# Refining a Nanobody Against Flagellar Protein FliS

The target is the bacterial flagellar protein FliS.

Target sequence: MSINSMGYEAYRKTQIQTADQGSLILMCYDGAINSLKKAREAQQEHDYQTRAHALGKAQNILWELTNSLNHSAGEIADNLESLYNYMIRRIVDAGYHNSIEPIDEVISYLQELKGSWEQIIKKSS

Starting nanobody sequence: QVQLQESGGGLVQAGGSLRLSCAASGYTSNIIRMGWYRQAPGKEREFVAAIGRGGNTIYADSVKGRFTISRDNAKNTVYLQMNSLKPEDTAVYYCAALSVSRGGAYEYWGQGTQVTVSS

This is the structural model for those sequences.
């Protein structure tokens, strides 16, 4: 394990404690939201290859957010994990059923959480 | 354990209005979204409208401009105001809630209330 890997471990454990870490979280939320919007557009255009790729990208971002949670932060991290896992299940449902509503649902949760993170980051700067 | 009870369904003439209510009871503090789905005979259940804990709303395209979802936090109750009703709105309307906690995410469903719109 390299010195850079030890840096990654420290970063993961403190991901919410600095403005740079907050910016990375917001970039993940934006990435997931943009990928889901792209999937929504692709479904309306019957472009199912683009839709599948965009849904997959959103799933991967949610996996990264889930795996980066610091469960020492208590119940909020546990609740976020439950919500992220639910979002992933809804994205899978959208893929299997060619449905738009689960995409819109997940976007709404991400937008609300992003708004909450933005307020926290702005107050600490 | 969340229980959902719908009310306000009934028979109404086309162009009329109805207001559905859904009261949540039990462990409601973890509910992050409540909404309405409907199922007409011989059709799959479809999404109608939802409202999140933060107040954000989502509507199906078929009901935008005619239906309004709202919430009374003091009563743990969600309302669906249905205006300009059409025979195509005839269905059983189900209330649903999403609860999220450390144990997972759980969907709860009401028993449904019949809405019949006559021409």
């Amino acid at each position: 394990m390299s010195i850079n890997s030890m840096g990654y471990e420290a970063y993961r454990k403190t991901q919410i404690q600095t403005a740079d870490q907050g910016s990375l979280i917001l970039m993940c939320y934006d990435g997931a939201i943009n990928s889901l919007k792209k999937a929504r557009e692709a479904q309306q255009e019957h472009d199912y290859q683009t839709r599948a790729h965009a849904l997959g990208k959103a799933q991967n971002i949610l996996w990264e957010l889930t795996n980066s949670l610091n469960h020492s932060a208590g119940e909020i991290a546990d609740n976020l994990e439950s919500l992220y896992n639910y979002m992933i299940r809804r994205i899978v449902d959208a893929g299997y059923h060619n449905s738009i509503e689960p995409i819109d649902e997940v976007i709404s949760y991400l937008q609300e959480l992003k708004g909450s993170w933005e307020q926290i980051i702005k107050k600490s700067s | 354990q969340v229980q959902l009870q719908e009310s306000g369904g009934g028979l109404v003439q086309a162009g009329g209005s109805l207001r559905l209510s859904c009261a949540a009871s039990g462990y409601t503090s973890n509910i992050i979204r409540m909404g309405w789905y409907r199922q007409a005979p011989g059709k799959e259940r479809e999404f109608v409208a939802a409202i999140g804990r933060g107040g954000n709303t989502i509507y199906a395209d078929s009901v935008k401009g005619r239906f309004t979802i709202s919430r009374d936090n003091a009563k743990n109750t969600v309302y669906l105001q249905m205006n300009s009703l059409k025979p195509e709105d005839t269905a059983v309307y189900y209330c649903a809630a999403l609860s999220v906690s450390r144990g997972g995410a759980y969907e709860y469903w009401g028993q449904g209330t019949q809405v019949t719109v006559s021409s």

All structures and binding outcomes described here are computed predictions, not experimental measurements.

## Variant 1

The nanobody receives three replacements: arginine 53 to serine, glycine 54 to aspartate and serine 101 to arginine. With these in place, it is predicted to bind FliS better and becomes the incumbent, the design on which further variants are built.

In the binder's second loop, CDR2, Ser53 forms a hydrogen bond to target Glu112, which the arginine only grazed. This may outweigh the repulsion from placing Asp54 against the same glutamate. In CDR3, Arg101 keeps a backbone hydrogen bond to target Ser82, while Leu98 loses contact with target Tyr109 and Glu107 loses its bond to target Tyr86.

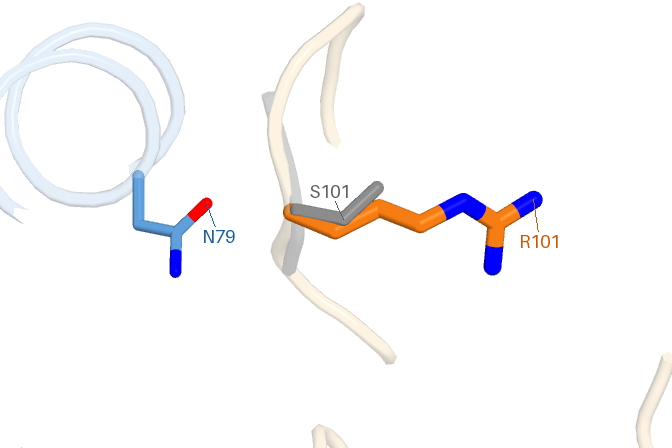
Serine 101 to arginine is shown near target Asn79, with the old side chain gray, the new one orange and target residues blue. The close-ups each come from a single predicted structure, whose polar contacts are dashed; some don't hold up in repeat predictions, and the text doesn't count them.

## Variant 2

Given isoleucine 32 to methionine, leucine 98 to methionine and arginine 102 to glycine, the variant is expected to fall far short of the incumbent in binding.

It cannot be placed reliably on FliS, so only the old contacts offer clues. Ile32 in CDR1 rests against target Ile3 and Tyr109, and Leu98 against target Tyr86. Arg102 lies along target Asp78 and makes a backbone hydrogen bond with target Asn79. Glycine removes that side chain and may loosen CDR3.

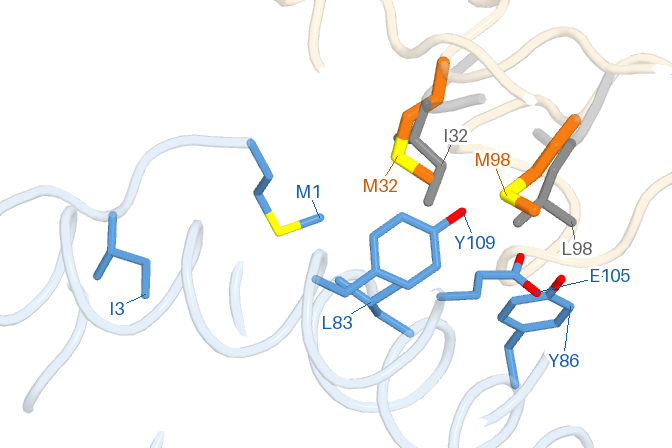
Isoleucine 32 to methionine and leucine 98 to methionine appear with target Ile3, Leu83, Tyr86 and Tyr109.

## Variant 3

With isoleucine 58 to leucine, arginine 102 to glycine and alanine 105 to arginine, predicted affinity decreases sharply, and the incumbent stays.

No dependable complex emerges. In the incumbent, Ile58 of CDR2 touches target Asp104 and Glu105, and Ala105 of CDR3 touches target Tyr86. The loss of binder Arg102, shared with variant 2, is the natural suspect, although neither variant isolates it.

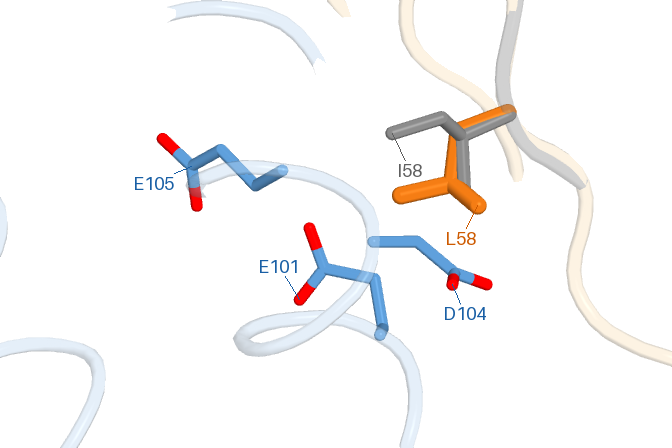
Isoleucine 58 to leucine is overlaid on the incumbent's pose beside target Glu101, Asp104 and Glu105.

## Variant 4

Changing serine 29 to threonine, arginine 33 to asparagine and aspartate 54 to glycine is predicted to leave the nanobody much less able to bind. The variant is set aside.

Arg33 in CDR1 forms salt bridges with target Glu101 and Glu105. The shorter, neutral asparagine bonds to target Tyr109 instead, probably a poor exchange on so acidic a surface. Gly54 regains a backbone bond to target Glu112, but Ser53 loses its own bond there. Thr29 preserves the main-chain bond to target Met1.

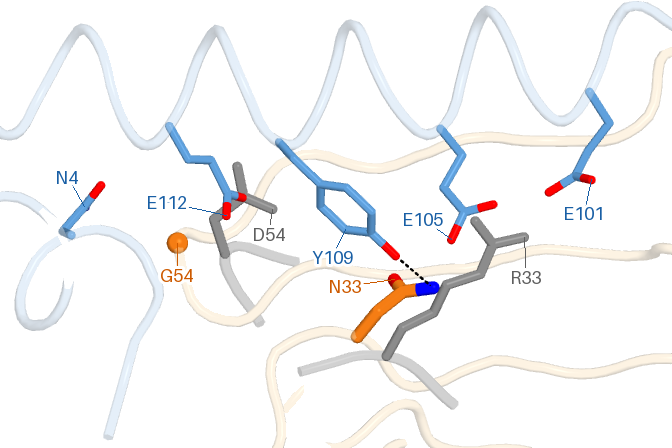
Arginine 33 to asparagine and aspartate 54 to glycine appear with target Glu101, Glu105, Tyr109 and Glu112.

## Variant 5

Arginine 33 to lysine, arginine 101 to leucine and glutamate 107 to phenylalanine add up to a large predicted setback, so the incumbent stands.

The variant has no trustworthy placement, and the old contacts do not explain why. Lysine keeps the positive charge facing target Glu101 and Glu105, binder residue 101 holds target Ser82 through the backbone, and binder Glu107 only brushes target Tyr86.

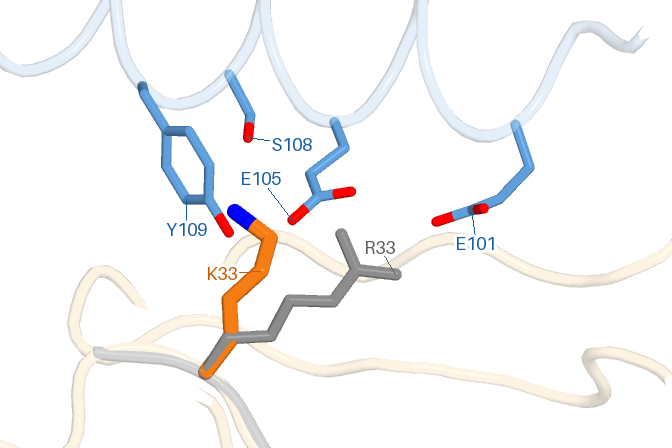
Arginine 33 to lysine is overlaid on the incumbent's pose near target Glu101, Glu105, Ser108 and Tyr109.

## Variant 6

With serine 29 to glycine, arginine 102 to tyrosine and glutamate 107 to histidine in place, the modelled nanobody binds far worse and is not kept.

Its position on FliS is uncertain. Binder Ser29 had supplied a main-chain bond and Glu107 very little, which again directs attention to Arg102. Tyrosine offers bulk but no positive charge to complement target Asp78, so size alone may not suffice.

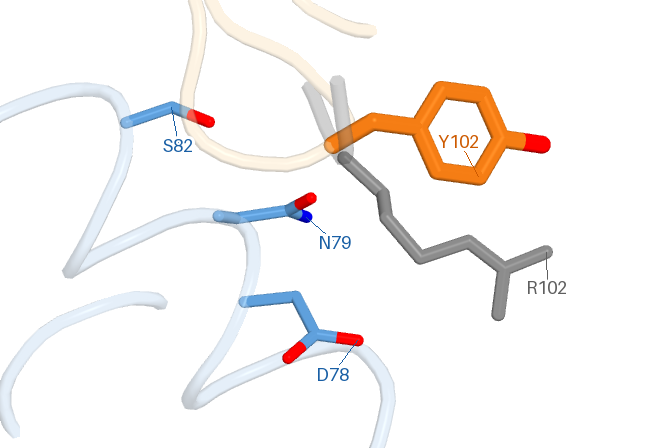
Arginine 102 to tyrosine is overlaid on the incumbent's pose beside target Asp78, Asn79 and Ser82.

## Variant 7

Given arginine 33 to lysine, glycine 52 to leucine and alanine 105 to arginine, the variant is expected to surpass the incumbent in binding. All three replacements are carried forward.

Gly52 in CDR2 had no consistent contact, whereas leucine reaches target Glu105, plausibly filling empty space. Lys33 gives up the salt bridge to target Glu101, keeps the one to Glu105 and adds a hydrogen bond to Tyr86. Arg105 maintains contact with that tyrosine, and binder Ile32 and Val100 now join it, while Ile58 shifts to target Glu101.

These gains apparently outweigh the like charges of target Arg89 near Arg105 and target Arg90 near Lys33, along with contacts lost by binder Ser29, Phe47 and Asp54. Lys33 and Arg105 each appeared in a rejected variant, so a poor combination need not condemn its members.

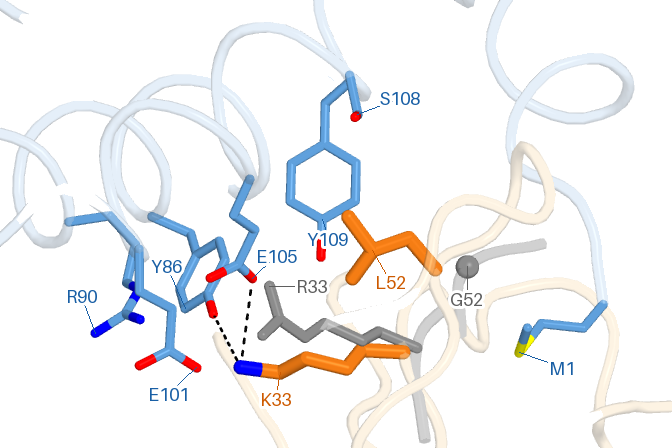
Arginine 33 to lysine and glycine 52 to leucine appear with target Tyr86, Arg90, Glu101 and Glu105.

## Variant 8

With isoleucine 51 to leucine, isoleucine 58 to lysine and valine 100 to asparagine, computed affinity drops steeply, and the incumbent remains.

No reliable complex is found. Val100 in CDR3 had nestled against target Ser82, Leu83 and Tyr86, a largely nonpolar patch where burying an amide is probably costly. Lysine also puts a charge where Ile58 met target Glu101, while Ile51 had scarcely reached target Met1.

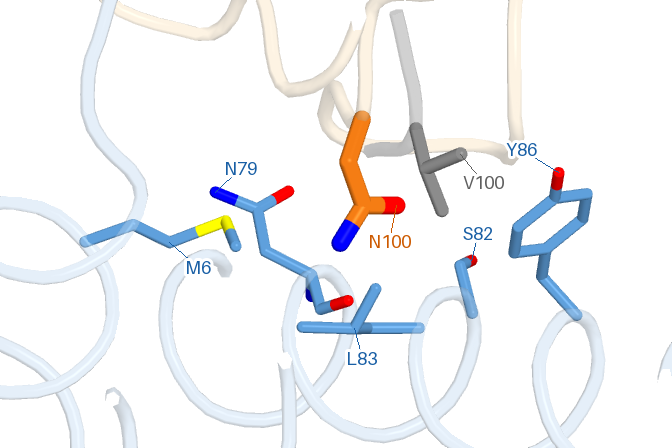
Valine 100 to asparagine is overlaid on the incumbent's pose among target Ser82, Leu83 and Tyr86.

## Variant 9

Changing isoleucine 51 to leucine, leucine 98 to phenylalanine and arginine 101 to threonine is predicted to leave the nanobody less able to bind. None is retained.

Thr101 preserves the backbone bond to target Ser82, and Leu51 makes no lasting contact. Phe98 loses the contact that leucine made with target Tyr86, perhaps because the rigid ring fits poorly. Contacts regained by binder Ser29, Phe47 and Ile58 seem not to compensate.

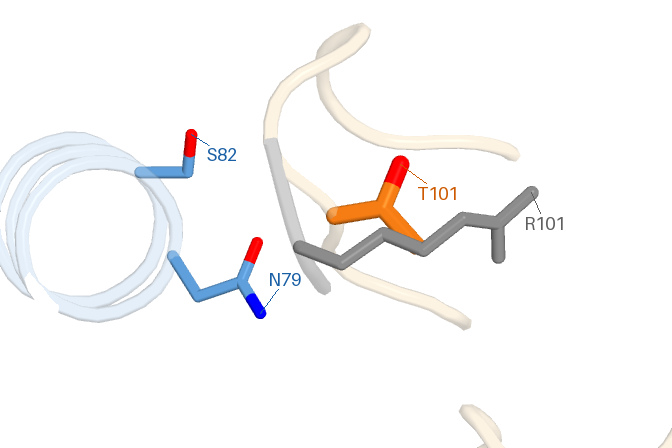
Arginine 101 to threonine is shown beside target Asn79 and Ser82.

## Variant 10

For isoleucine 32 to threonine, leucine 52 to threonine and arginine 105 to serine, the prediction is a major setback, leaving the incumbent in place.

The variant finds no convincing fit. In the incumbent, Ile32 touches target Ile3, Tyr86 and Tyr109, Leu52 meets target Glu105, and Arg105 lies against target Tyr86. Smaller, hydroxyl-bearing side chains would likely cover these surfaces less well.

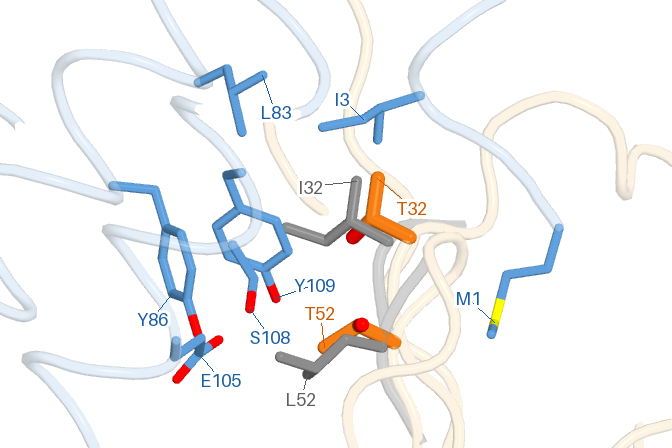
Isoleucine 32 to threonine and leucine 52 to threonine are overlaid on the incumbent's pose near target Ile3, Tyr86, Glu105 and Tyr109.

## Variant 11

With serine 29 to asparagine, leucine 52 to isoleucine and arginine 105 to glycine in place, the nanobody is predicted to bind worse, and the incumbent holds.

Binder residue 29 stays marginal, and Ile52 leans on target Tyr109 instead of Glu105. Target Tyr86 loses its contacts with binder residue 105, Ile32 and Val100. Uncovering this ring is a plausible cause, despite contacts recovered by binder Phe47 and Asp54.

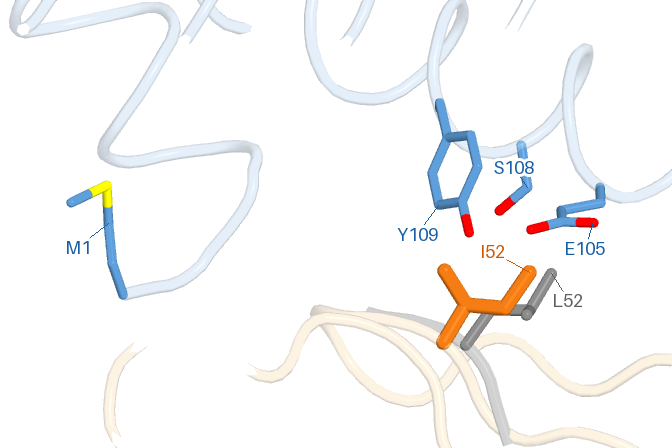
Leucine 52 to isoleucine is shown with target Glu105, Ser108 and Tyr109.

## Variant 12

Given isoleucine 31 to phenylalanine, isoleucine 32 to methionine and isoleucine 58 to leucine, the variant is expected to outdo the incumbent in binding, and it takes that place.

Met32 loses a backbone bond to target Tyr109 but reaches target Leu83 as well as Ile3, Tyr86 and Tyr109. Its longer, flexible side chain seems to suit this hydrophobic cluster. Leu58 spreads from target Glu101 onto Asp104 and Glu105, and the binder's framework residue Phe47 returns to target Glu101. Phe31 loses the contact isoleucine made with target Met1, so its contribution is unclear.

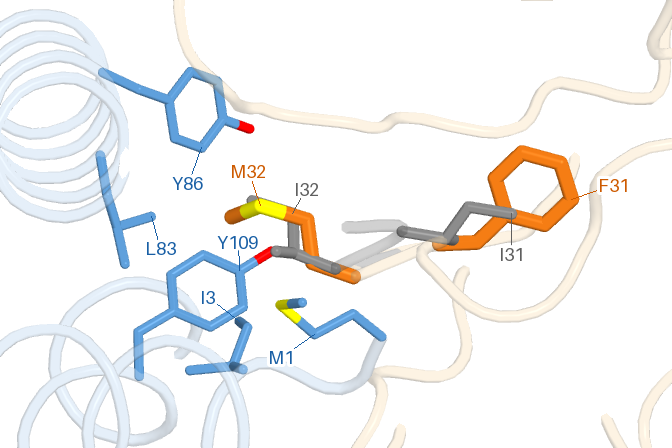
Isoleucine 32 to methionine and isoleucine 31 to phenylalanine appear with target Met1, Ile3, Leu83, Tyr86 and Tyr109.

## Variant 13

With serine 53 to methionine, asparagine 56 to tryptophan and arginine 105 to valine, predicted affinity falls greatly, and the variant is discarded.

Its bound arrangement is unresolved. In the incumbent's CDR2, Ser53 and Asn56 hydrogen-bond to target Glu112 and Ser108 respectively, and bulky, greasy replacements probably cannot reproduce those bonds. Valine may also sit differently from arginine against target Tyr86.

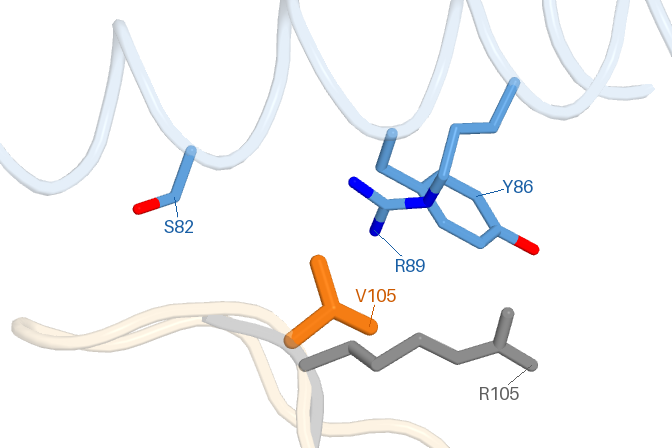
Arginine 105 to valine is shown near target Ser82, Tyr86 and Arg89.

## Variant 14

Changing serine 29 to lysine, leucine 52 to phenylalanine and arginine 102 to proline is expected to leave the nanobody far less able to bind. The incumbent is unchanged.

No credible placement results. In the incumbent, Arg102 touches target Glu75, forms a salt bridge with Asp78 and makes a backbone bond with Asn79. Proline lacks both the charge and a backbone amide hydrogen. Phenylalanine may also crowd the site Leu52 occupies against target Glu105 and Tyr109, whereas Ser29 has little contact to lose.

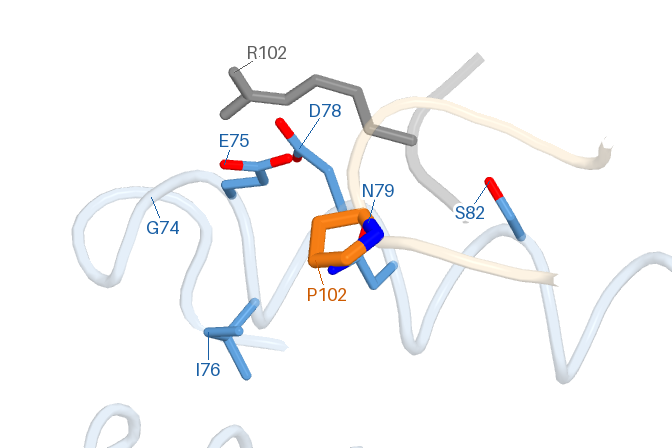
Arginine 102 to proline is overlaid on the incumbent's pose beside target Glu75, Asp78 and Asn79.

## Variant 15

Methionine 32 to tyrosine, leucine 58 to phenylalanine and arginine 102 to asparagine amount to a severe predicted setback and are not adopted.

The complex is too uncertain to interpret. Aromatic rings may be too bulky where Met32 meets the target's hydrophobic cluster and Leu58 its acidic helix. Neutral asparagine cannot sustain the salt bridge to target Asp78.

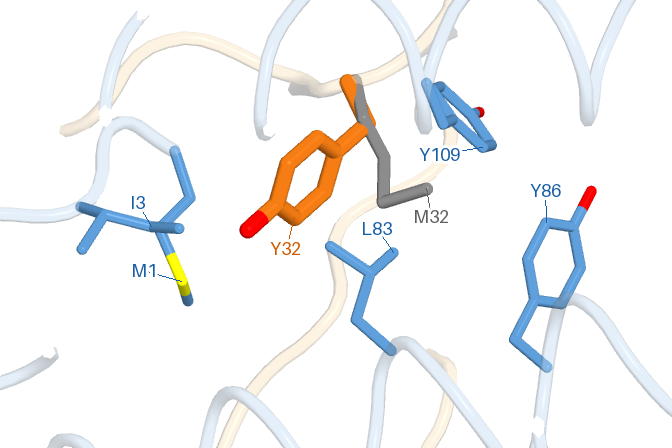
Methionine 32 to tyrosine is shown among target Ile3, Leu83, Tyr86 and Tyr109.

## Variant 16

With asparagine 30 to serine, aspartate 54 to leucine and arginine 102 to glycine in place, the modelled nanobody binds far worse, and the incumbent is kept.

Gly102 makes a backbone bond to target Glu75 but loses arginine's hold on target Asp78 and Asn79. CDR3 appears to slip: Gly103 bonds to target Asn79 and Ser82, while Val100 leaves target Ser82, Leu83 and Tyr86 for Asn79. Arg102 may therefore help position the whole loop. Leu54 removes the repulsion with target Glu112 but forfeits a hydrogen bond to target Ser108, and binder residue 30 remains peripheral.

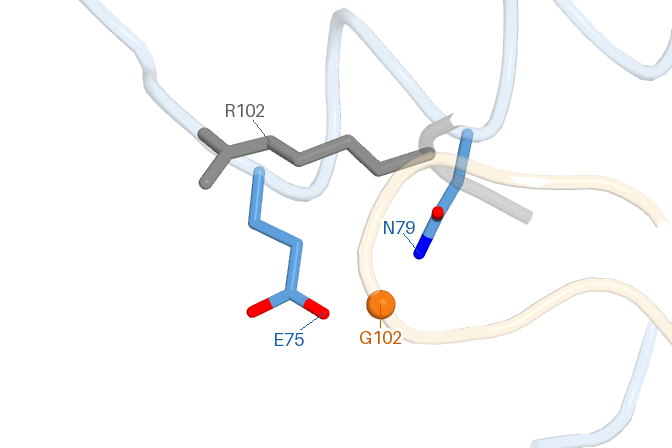
Arginine 102 to glycine is shown near target Glu75 and Asn79, with the incumbent overlaid on the variant's pose.

## What FliS wants from a binder

The best design is variant 12, which also carries the replacements of variants 1 and 7. It is predicted to bind far better than the starting nanobody, with a confidently modelled interface.

Final nanobody sequence: QVQLQESGGGLVQAGGSLRLSCAASGYTSNFMKMGWYRQAPGKEREFVAAILSDGNTLYADSVKGRFTISRDNAKNTVYLQMNSLKPEDTAVYYCAALSVRRGGRYEYWGQGTQVTVSS

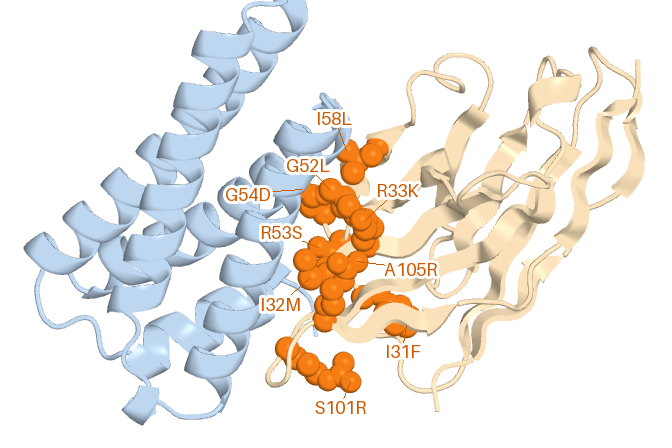
The final complex shows FliS in pale blue and the nanobody in pale orange, with side chains that differ from the start as orange spheres.

Because replacements always come in groups, preferences at single positions are inferences. The predictions favor aliphatic side chains over target Leu83, Tyr86 and Tyr109, supplied by binder Met32, Leu98 and Val100, with Arg105 also covering target Tyr86. Leucines at binder positions 52 and 58, together with framework Phe47, extend the contact along the target's acidic helix.

Around this core, they favor a positive residue at binder position 33 facing target Glu105, and arginine at 102 facing target Asp78. Small polar side chains at binder positions 53 and 56 suit target Glu112 and Ser108.

The clearest change to avoid is replacing binder Arg102, since every variant that does so is predicted to bind far worse. The predictions also disfavor combinations that put small polar residues at binder positions 32, 52 or 100, aromatic rings at 32, 52, 58 or 98, bulky nonpolar groups at 53 and 56, or a neutral residue at 33.